# Mutating an antibody Fv against a bacterial TPM domain-containing protein

The target is a bacterial TPM domain-containing protein, whose residues are written without a prefix: MRWYKNIYLGDNARKKKSAIIAKAEAHRFQHDIYFIVLSSTEGNLLEMMSAVQLLQPHYRQPYVWEKLFVVGIAKGYDEAVMTMAAVITDTYNATGAFDVAEYLGIRVDA

The starting Fv has heavy (H:) and light (L:) chains, each numbered sequentially: VH: QVQLVQSGPEVKKPGTSMKISCKASGFTFDDASVQWVRQARGQRLEWIGWINAENGKTNYAQKFQERVTITRDMSTSTAYMELSSLRSEDTAVYYCAASTDDFLLGEYWGQGTLVTVSS VL: DIQMTQSPSSLSASVGDRVTITCRASQSVDFLLNWYQQKPGRAPKLLIYAADLLESGVPSRFSGSGSGTDFTLTISSLQPEDFATYYCQQASSSRRTFGQGTKLEIK

The two are predicted to dock like this:
Amino acid sequence: MRWYKNIYLGDNARKKKSAIIAKAEAHRFQHDIYFIVLSSTEGNLLEMMSAVQLLQPHYRQPYVWEKLFVVGIAKGYDEAVMTMAAVITDTYNATGAFDVAEYLGIRVDA
Amino acid sequence: QVQLVQSGPEVKKPGTSMKISCKASGFTFDDASVQWVRQARGQRLEWIGWINAENGKTNYAQKFQERVTITRDMSTSTAYMELSSLRSEDTAVYYCAASTDDFLLGEYWGQGTLVTVSS
Amino acid sequence: DIQMTQSPSSLSASVGDRVTITCRASQSVDFLLNWYQQKPGRAPKLLIYAADLLESGVPSRFSGSGSGTDFTLTISSLQPEDFATYYCQQASSSRRTFGQGTKLEIK
């Protein structure tokens, strides 16, 4: 699992960023935590995934886990929607398109 | 040091109520869920219910729904479980358990409180 | 409520044996199943969470598997300190439920 350097943070997630990341890397349950993820090798699929969803055995497989790229963290579903919208809105305002990986400068082919 | 300290043992008459306290120290109580479990002698664990310390939301096992009340006091970092209309079948050790994860019973456990209901 | 049925209810085994305990749910609990160890007079201790994830400080001889309705706890080489009762617990429903327990006795 990889983390964007300038990660988008919801207000309720901000003070707990380091703990949220540590728990995710340790495969711990986290209540009401959501990640905004670029999980495709093609680089353009943006998904909102709960921390509990990422504990599913499929996502814990190394070839899946290593491809997950987190661009946002939120606490609460509503905050997650707003965080995802902020990523999309910034991308569109800067580029006129929805290629999030290109806007953020994220390489997904390596 | 993380601790959950429960109130002492109680002896009660049938038809009365009991209330157990569970005081937390050494962790952030407002991030926690507190769950209550009991075990009668030689019996399996029974889940009673839980409370989210942040918002006070509760959920109870169907068996206890009509008789249990779980509360918390944020200023003292204490959770409470009250069971009414006591019967001899309610004789058990009662445990509180706390976790920052609602899907776990608890990372930390209280020492247990023996409640004896006898006529 | 989701009923959890463990099998066997008790067993005896020797040090070094491979031990398998099963847990069946009355409906799917996906992967939201935890295993606890309880020794007499003590509070339960978490062993396995999310069906197959080992809790910190738990020996690697403990493992979990399964999803949906059928789950297994395995002890690969039984040790004397593993004498205890083992419980599965589902967390798929907001109303948690436990299995009946499996008492493990060391011969």

All structures and changes in binding described here are computed predictions, and none has been checked by measurement.

1. What does L:Y49H/L:A50M do to the starting design? It is predicted to impair binding severely. L:Y49, a framework residue, hydrogen-bonds to the backbone of H27 and lies against R28 and F29, while L:A50 in CDR-L2 also touches F29. Histidine has a shorter reach than tyrosine, and methionine needs more room than alanine. Either could disturb this patch, but the variant cannot be placed reliably on the target, so the starting design remains the current lead.

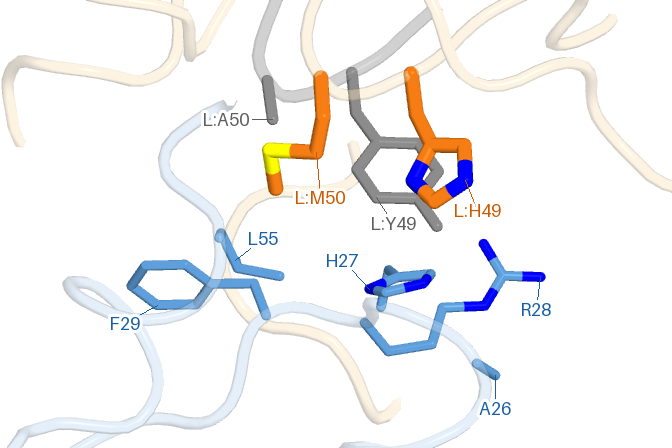
L:Y49H/L:A50M near target residues H27, R28 and F29, with old side chains in gray, new ones in orange and the target's in blue. Only one of the repeated predictions is pictured each time, with dashes for its possible hydrogen bonds; the description keeps to bonds found in a majority of the models.

2. How does L:F31L/L:Y49S/L:L53F fare? The modelled interaction gets much weaker. In the current lead, L:F31 of CDR-L1 covers V52, L55 and Q56, and L:L53 of CDR-L2 rests against R60. The mutations shrink L:F31, strip the ring from L:Y49 and add bulk beside R60. Lost aromatic surface is a plausible cause, though no dependable bound structure emerges to confirm it.

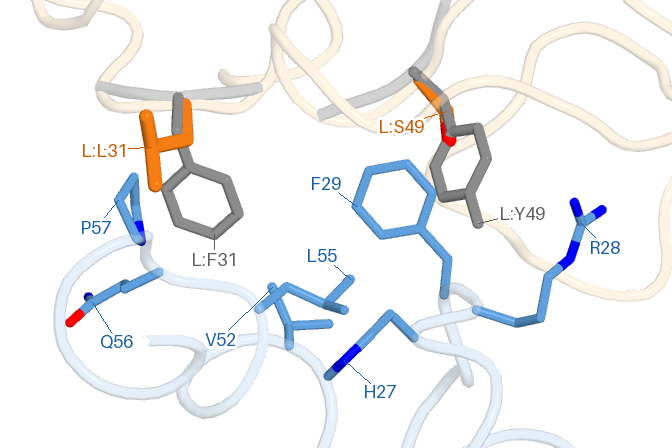
L:F31L/L:Y49S overlaid on the earlier design's pose, near R28, F29, V52 and L55.

3. What comes of L:A91V on its own? Predicted binding is essentially unchanged. L:A91 in CDR-L3 has no consistent contact with the target, and the slightly larger valine only grazes F29. So marginal a touch apparently adds little, and the mutation is not kept.

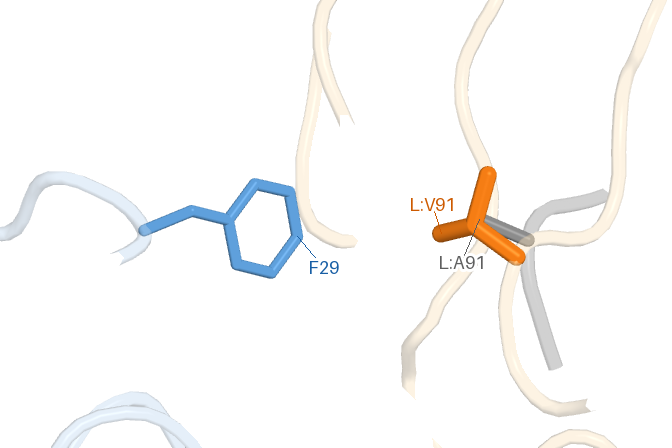
L:A91V beside target residue F29.

4. What follows from H:T100Y/H:D101E/H:F103A in CDR-H3? The variant is far inferior by the score. H:T100 hydrogen-bonds to K23, H:D101 touches F29 and hydrogen-bonds to its backbone, and H:F103 sits against F29 and V52. A bulky ring, a longer acid and a mere methyl group could disrupt all three. With the variant's placement uncertain, their effects cannot be separated, and the current lead stands.

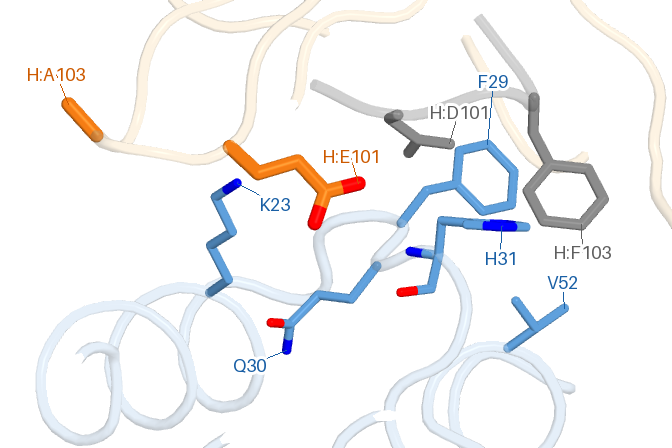
H:D101E/H:F103A overlaid on the earlier design's pose, near K23, F29 and V52.

5. Where does H:D31Q/L:F31W/L:L32I take the design? It is expected to impair binding greatly. H:D31 in CDR-H1 forms a salt bridge with K16, which neutral glutamine cannot reproduce. Tryptophan enlarges the ring over V52 and L55, and isoleucine moves the branch point of L:L32, a neighbor of F29. Either charge or fit could be responsible, as the model finds no convincing way to dock this variant.

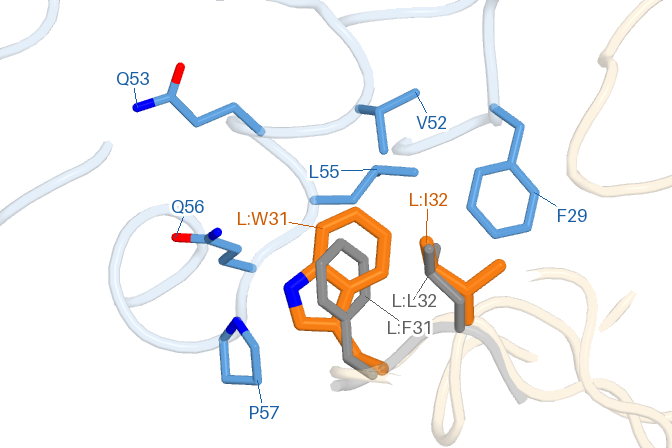
L:F31W/L:L32I overlaid on the earlier design's pose, near F29, V52 and L55.

6. What is the effect of H:D102L/H:E107R/L:Y49L? The modelled interaction weakens sharply. H:D102 hydrogen-bonds to target H31, and H:E107 pairs with R28. Leucine cannot make that side-chain hydrogen bond, arginine puts a positive charge where it could repel R28, and L:Y49L removes the tyrosine's ring and hydroxyl. No trustworthy complex results. All three replacements of L:Y49 so far have fared badly, though each came with other mutations.

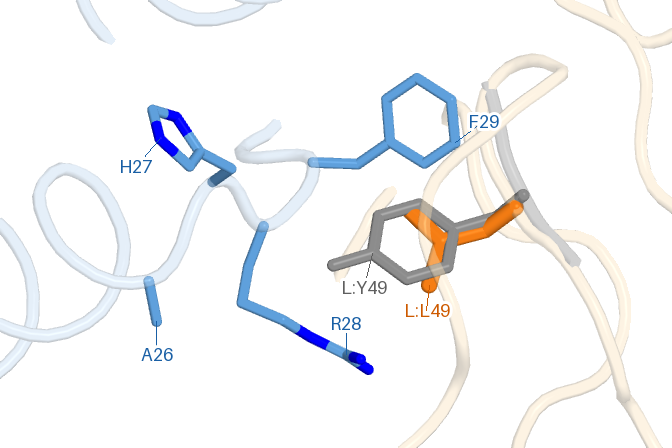
L:Y49L overlaid on the earlier design's pose, near H27, R28 and F29.

7. And H:L104Q/L:F31P/L:L53F? By the score, it falls far below the current lead. H:L104 in CDR-H3 gives F29 a hydrophobic neighbor, and glutamine makes that spot polar. Proline removes the ring covering V52 and L55 and may reshape CDR-L1, while phenylalanine again adds bulk by R60. These explanations remain guesses, because the variant's position on the target is unresolved.

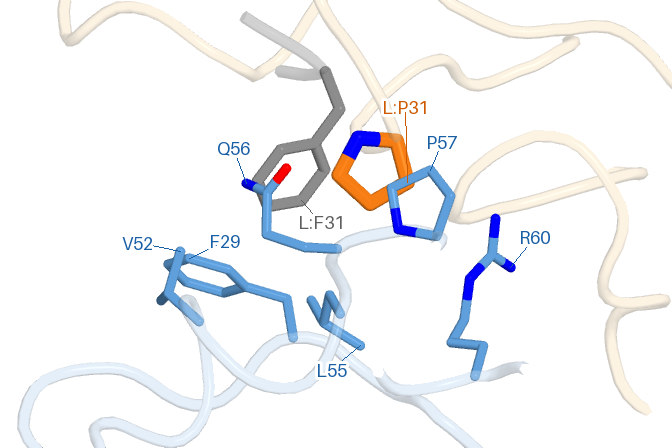
L:F31P near target residues V52, L55, Q56 and P57.

8. How does the design respond to H:S99E/H:D101E/L:S93D? Predicted binding suffers a large drop. Neither serine, in CDR-H3 or CDR-L3, makes a lasting target contact, whereas H:D101 engages the backbone of F29. Extra acids might seem suited to a surface rich in lysine and arginine, but a charge without a well-placed partner is costly to bury. That, or the longer side chain at H:101, may be why no reliable binding mode appears.

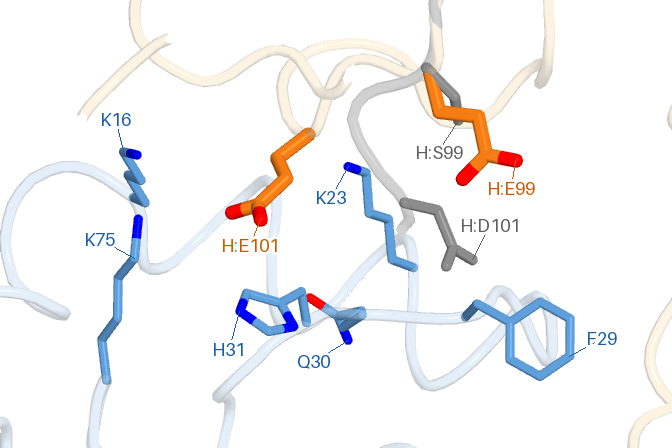
H:S99E/H:D101E overlaid on the earlier design's pose, near K16, K23 and F29.

9. What happens with L:D52W alone? This mutation is predicted to impair binding heavily. L:D52 in CDR-L2 forms a salt bridge with R60, on a target helix. Tryptophan can stack against arginine in some settings, but here the model loses any clear placement of the Fv. The missing charge, the added bulk or both could be responsible, and the starting design is still the current lead.

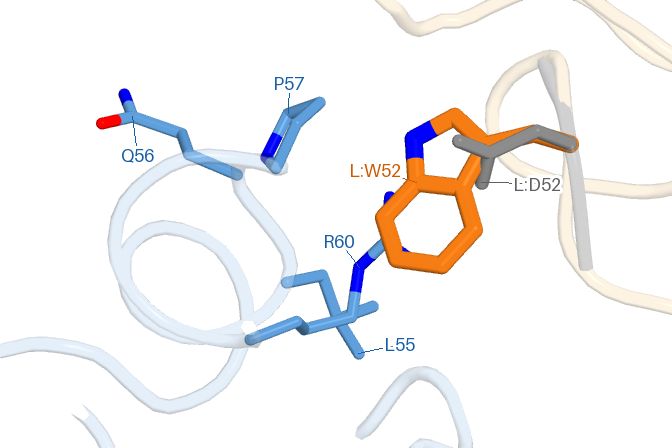
L:D52W overlaid on the earlier design's pose, near P57 and R60.

10. What does H:L104Y/H:L105I/H:G106L do in CDR-H3? The modelled interaction gets much stronger, and this variant becomes the current lead. H:L104 touched only F29, whereas tyrosine spans F29 and V52. H:I105 also reaches F29, which the leucine did not, while H:L106 stays clear of the target. The loop's other contacts shift too. H:D101 and H:F103 leave F29, H:D101 gains a salt bridge with K23 and a backbone-to-backbone hydrogen bond with target H31, and the backbone of H:T100 now bonds to K23. Better hydrophobic cover and a reseated loop probably both contribute, but no one mutation can be credited.

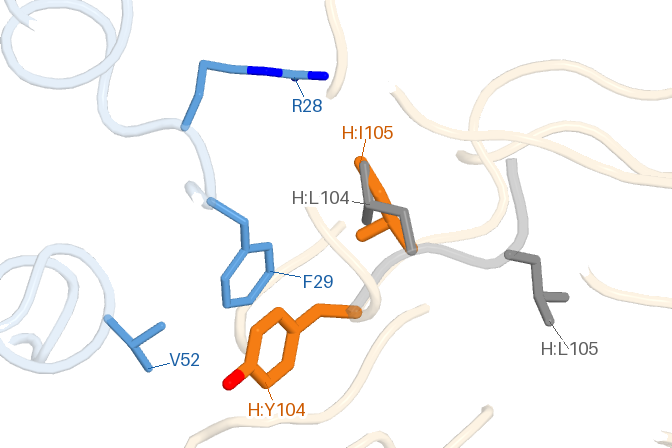
H:L104Y/H:L105I near target residues R28, F29 and V52.

11. How does L:A91V behave in this new background? It is predicted to improve binding and joins the current lead. Neither alanine nor valine holds a contact with the target here, so the contacts do not explain the gain. Valine might support the altered CDR-H3 from within the Fv, though that is speculation. Compared with round 3, the result shows that a mutation's predicted value can depend on the surrounding sequence.

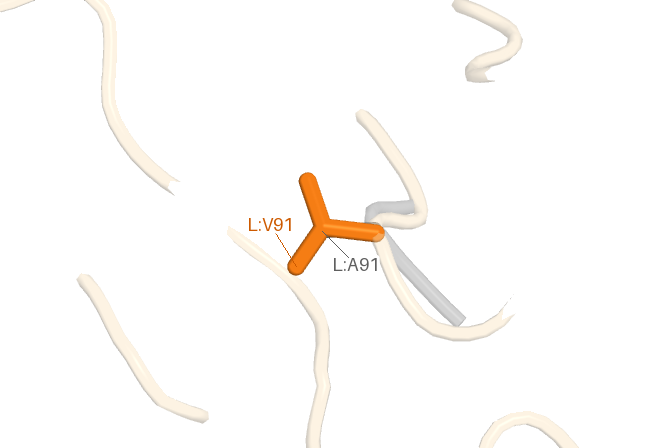
L:A91V, with no target residue close enough to be drawn.

12. What about H:D101E/H:Y104L? The pair is far inferior by the score and is dropped. In the current lead, H:D101 forms salt bridges with both K16 and K23. Glutamate keeps the backbone hydrogen bond to target H31 but loses both bridges, despite carrying the same charge. Leucine at H:104 still touches F29 but no longer reaches V52. Side-chain reach seems to matter at both sites, although their shares of the loss are unknown.

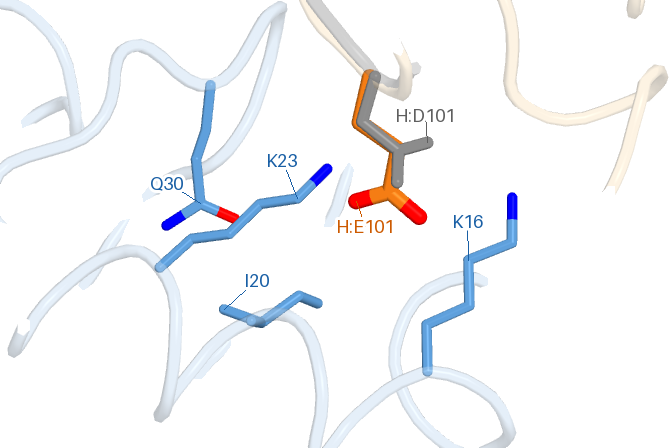
H:D101E near target residues K16, K23 and Q30.

13. What does L:D52I bring? The modelled interaction becomes far weaker. The salt bridge to R60 is no longer possible, and the variant has no well-defined place on the target. Isoleucine is much smaller than the tryptophan of round 9, yet both fare badly as single mutations. That points to loss of the acidic group as the likelier shared cause, and L:D52 stays.

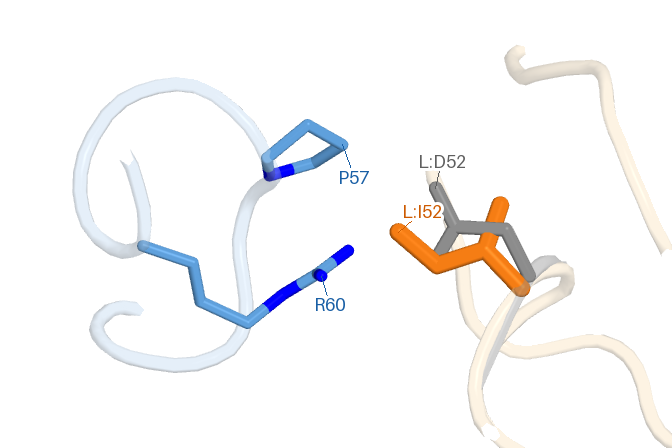
L:D52I overlaid on the earlier design's pose, near P57 and R60.

14. How does H:D31L/H:Y104E/L:D52E compare with the current lead? It is predicted to impair binding and is set aside. H:L31 touches K16 but cannot form the aspartate's salt bridge. H:E104 loses V52 and places a charge against the nonpolar ring of F29. L:E52 preserves the bridge to R60 and also lies against that residue, while H:D101 picks up a bridge to K75. The heavy-chain mutations are therefore the more likely culprits, though neither is tested alone.

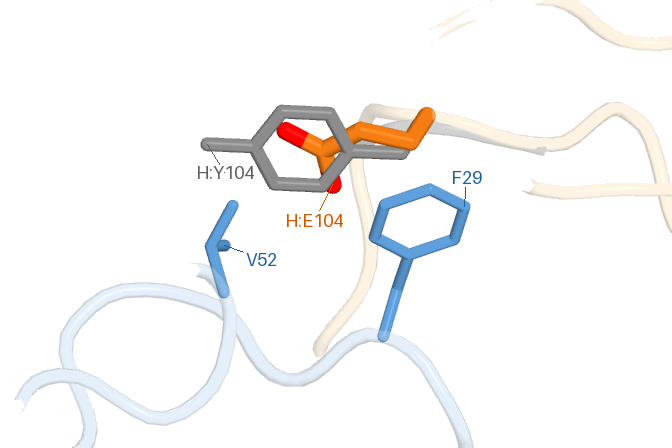
H:Y104E near target residues F29 and V52.

15. Does H:V34I make a difference? The modelled interaction stays about as strong as before. This CDR-H1 position makes no regular contact with the target as either valine or isoleucine. One extra carbon on a similarly branched side chain appears to be tolerated without benefit, so the current lead keeps valine.

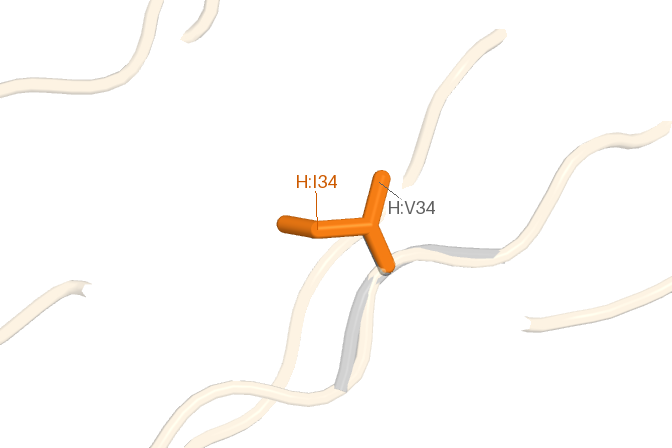
H:V34I, with no target residue near enough to be drawn.

16. What results from H:D101L/H:F103Q/L:L53W? The variant is inferior by the score and is not carried forward. H:L101 lies against A19 and K23 and retains the backbone bond to target H31, but gives up the salt bridges to K16 and K23. H:Q103 touches H31, as the phenylalanine did. L:W53 extends beyond R60 to H27 and L55, hydrogen-bonding to the L55 backbone. Elsewhere, H:D102 meets Q30, H:Y104 meets H31 and L:A50 meets L55, while L:F31 loses P57. The added contacts apparently do not compensate for the losses, of which the salt bridges may matter most.

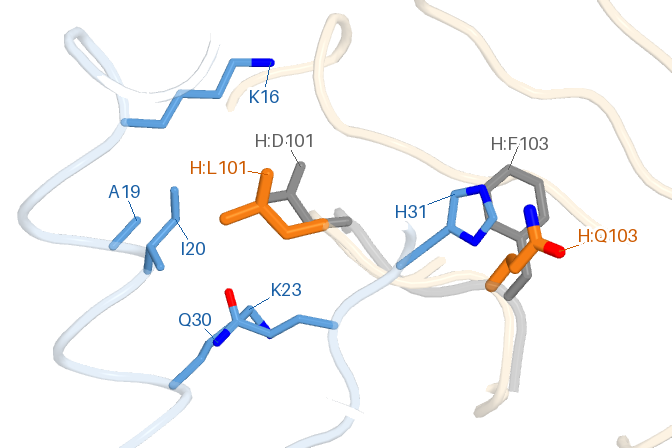
H:D101L/H:F103Q near target residues K16, A19, K23 and H31.

17. What does H:D102G/H:F103P do? The modelled interaction gets stronger, and both mutations enter the current lead. H:D102 had been touching F29, whereas glycine only brushes target H31. Proline keeps the phenylalanine's contact with H31, and H:W50 in CDR-H2 now reaches that residue too. H:D101 gives up its K16 bridge and its backbone bond to H31, and instead lies against R28 and forms a salt bridge with it. Glycine and proline often favor turns, so the pair may work by reshaping the loop, but their separate contributions are unknown.

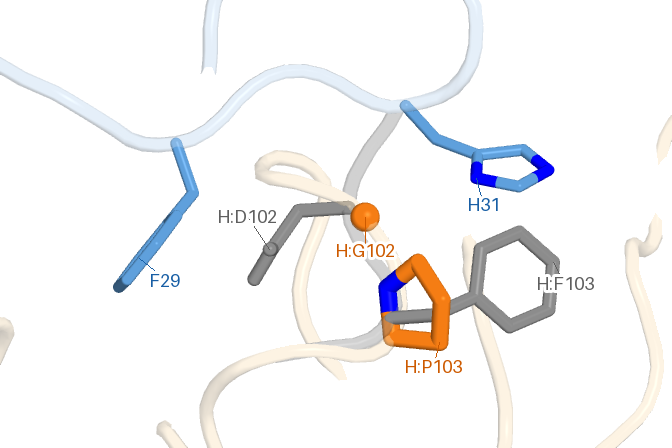
H:D102G/H:F103P near target residues F29 and H31.

The best design overall is the one from round 17, carrying H:D102G/H:F103P/H:L104Y/H:L105I/H:G106L/L:A91V. It is predicted to bind far more strongly than the starting Fv, and its interface is modelled with confidence.

Its sequence is: VH: QVQLVQSGPEVKKPGTSMKISCKASGFTFDDASVQWVRQARGQRLEWIGWINAENGKTNYAQKFQERVTITRDMSTSTAYMELSSLRSEDTAVYYCAASTDGPYILEYWGQGTLVTVSS VL: DIQMTQSPSSLSASVGDRVTITCRASQSVDFLLNWYQQKPGRAPKLLIYAADLLESGVPSRFSGSGSGTDFTLTISSLQPEDFATYYCQQVSSSRRTFGQGTKLEIK

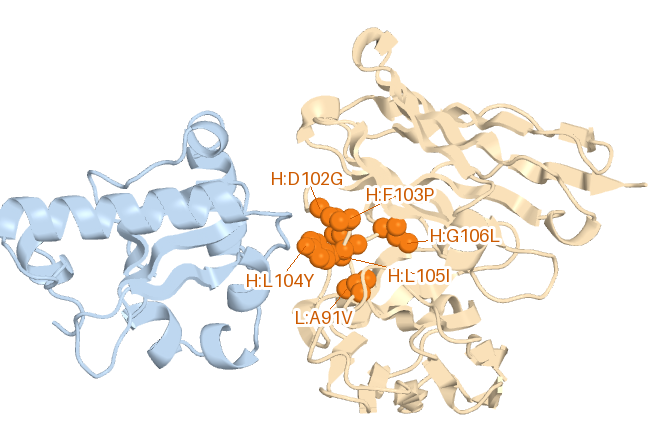
The whole final complex, with the target in pale blue, the binder in pale orange and side chains that differ from the start as orange spheres.

For this target, the predictions favor a hydrophobic and aromatic collar around the loop residue F29, supplied by H:Y104, H:I105, L:L32, L:Y49 and the small L:A50. H:Y104 also reaches V52 and H31, and L:Y49 hydrogen-bonds to R28 and the H27 backbone. L:F31 covers the neighboring patch of V52, L55, Q56 and P57, while H:P103 and H:W50 meet target H31.

Around that core, the models favor acids placed to meet the target's basic residues. L:D52 pairs with R60 and has the clearest support from single mutations, with glutamate also able to keep that bridge. H:D101 serves K23 and R28, H:E107 and L:E55 also pair with R28, H:D31 meets K16, and H:E54 meets K16 and K75. Glycine and proline together suit H:102 and H:103, and valine at L:91 helps in the altered CDR-H3 background.

The predictions argue against a hydrophobic residue at L:52. More tentatively, since the evidence comes from combined mutations, they disfavor lengthening or neutralizing H:D101, removing the charge of H:D31 or reversing that of H:E107, replacing L:Y49 or L:F31, and putting a smaller or charged side chain in place of H:Y104.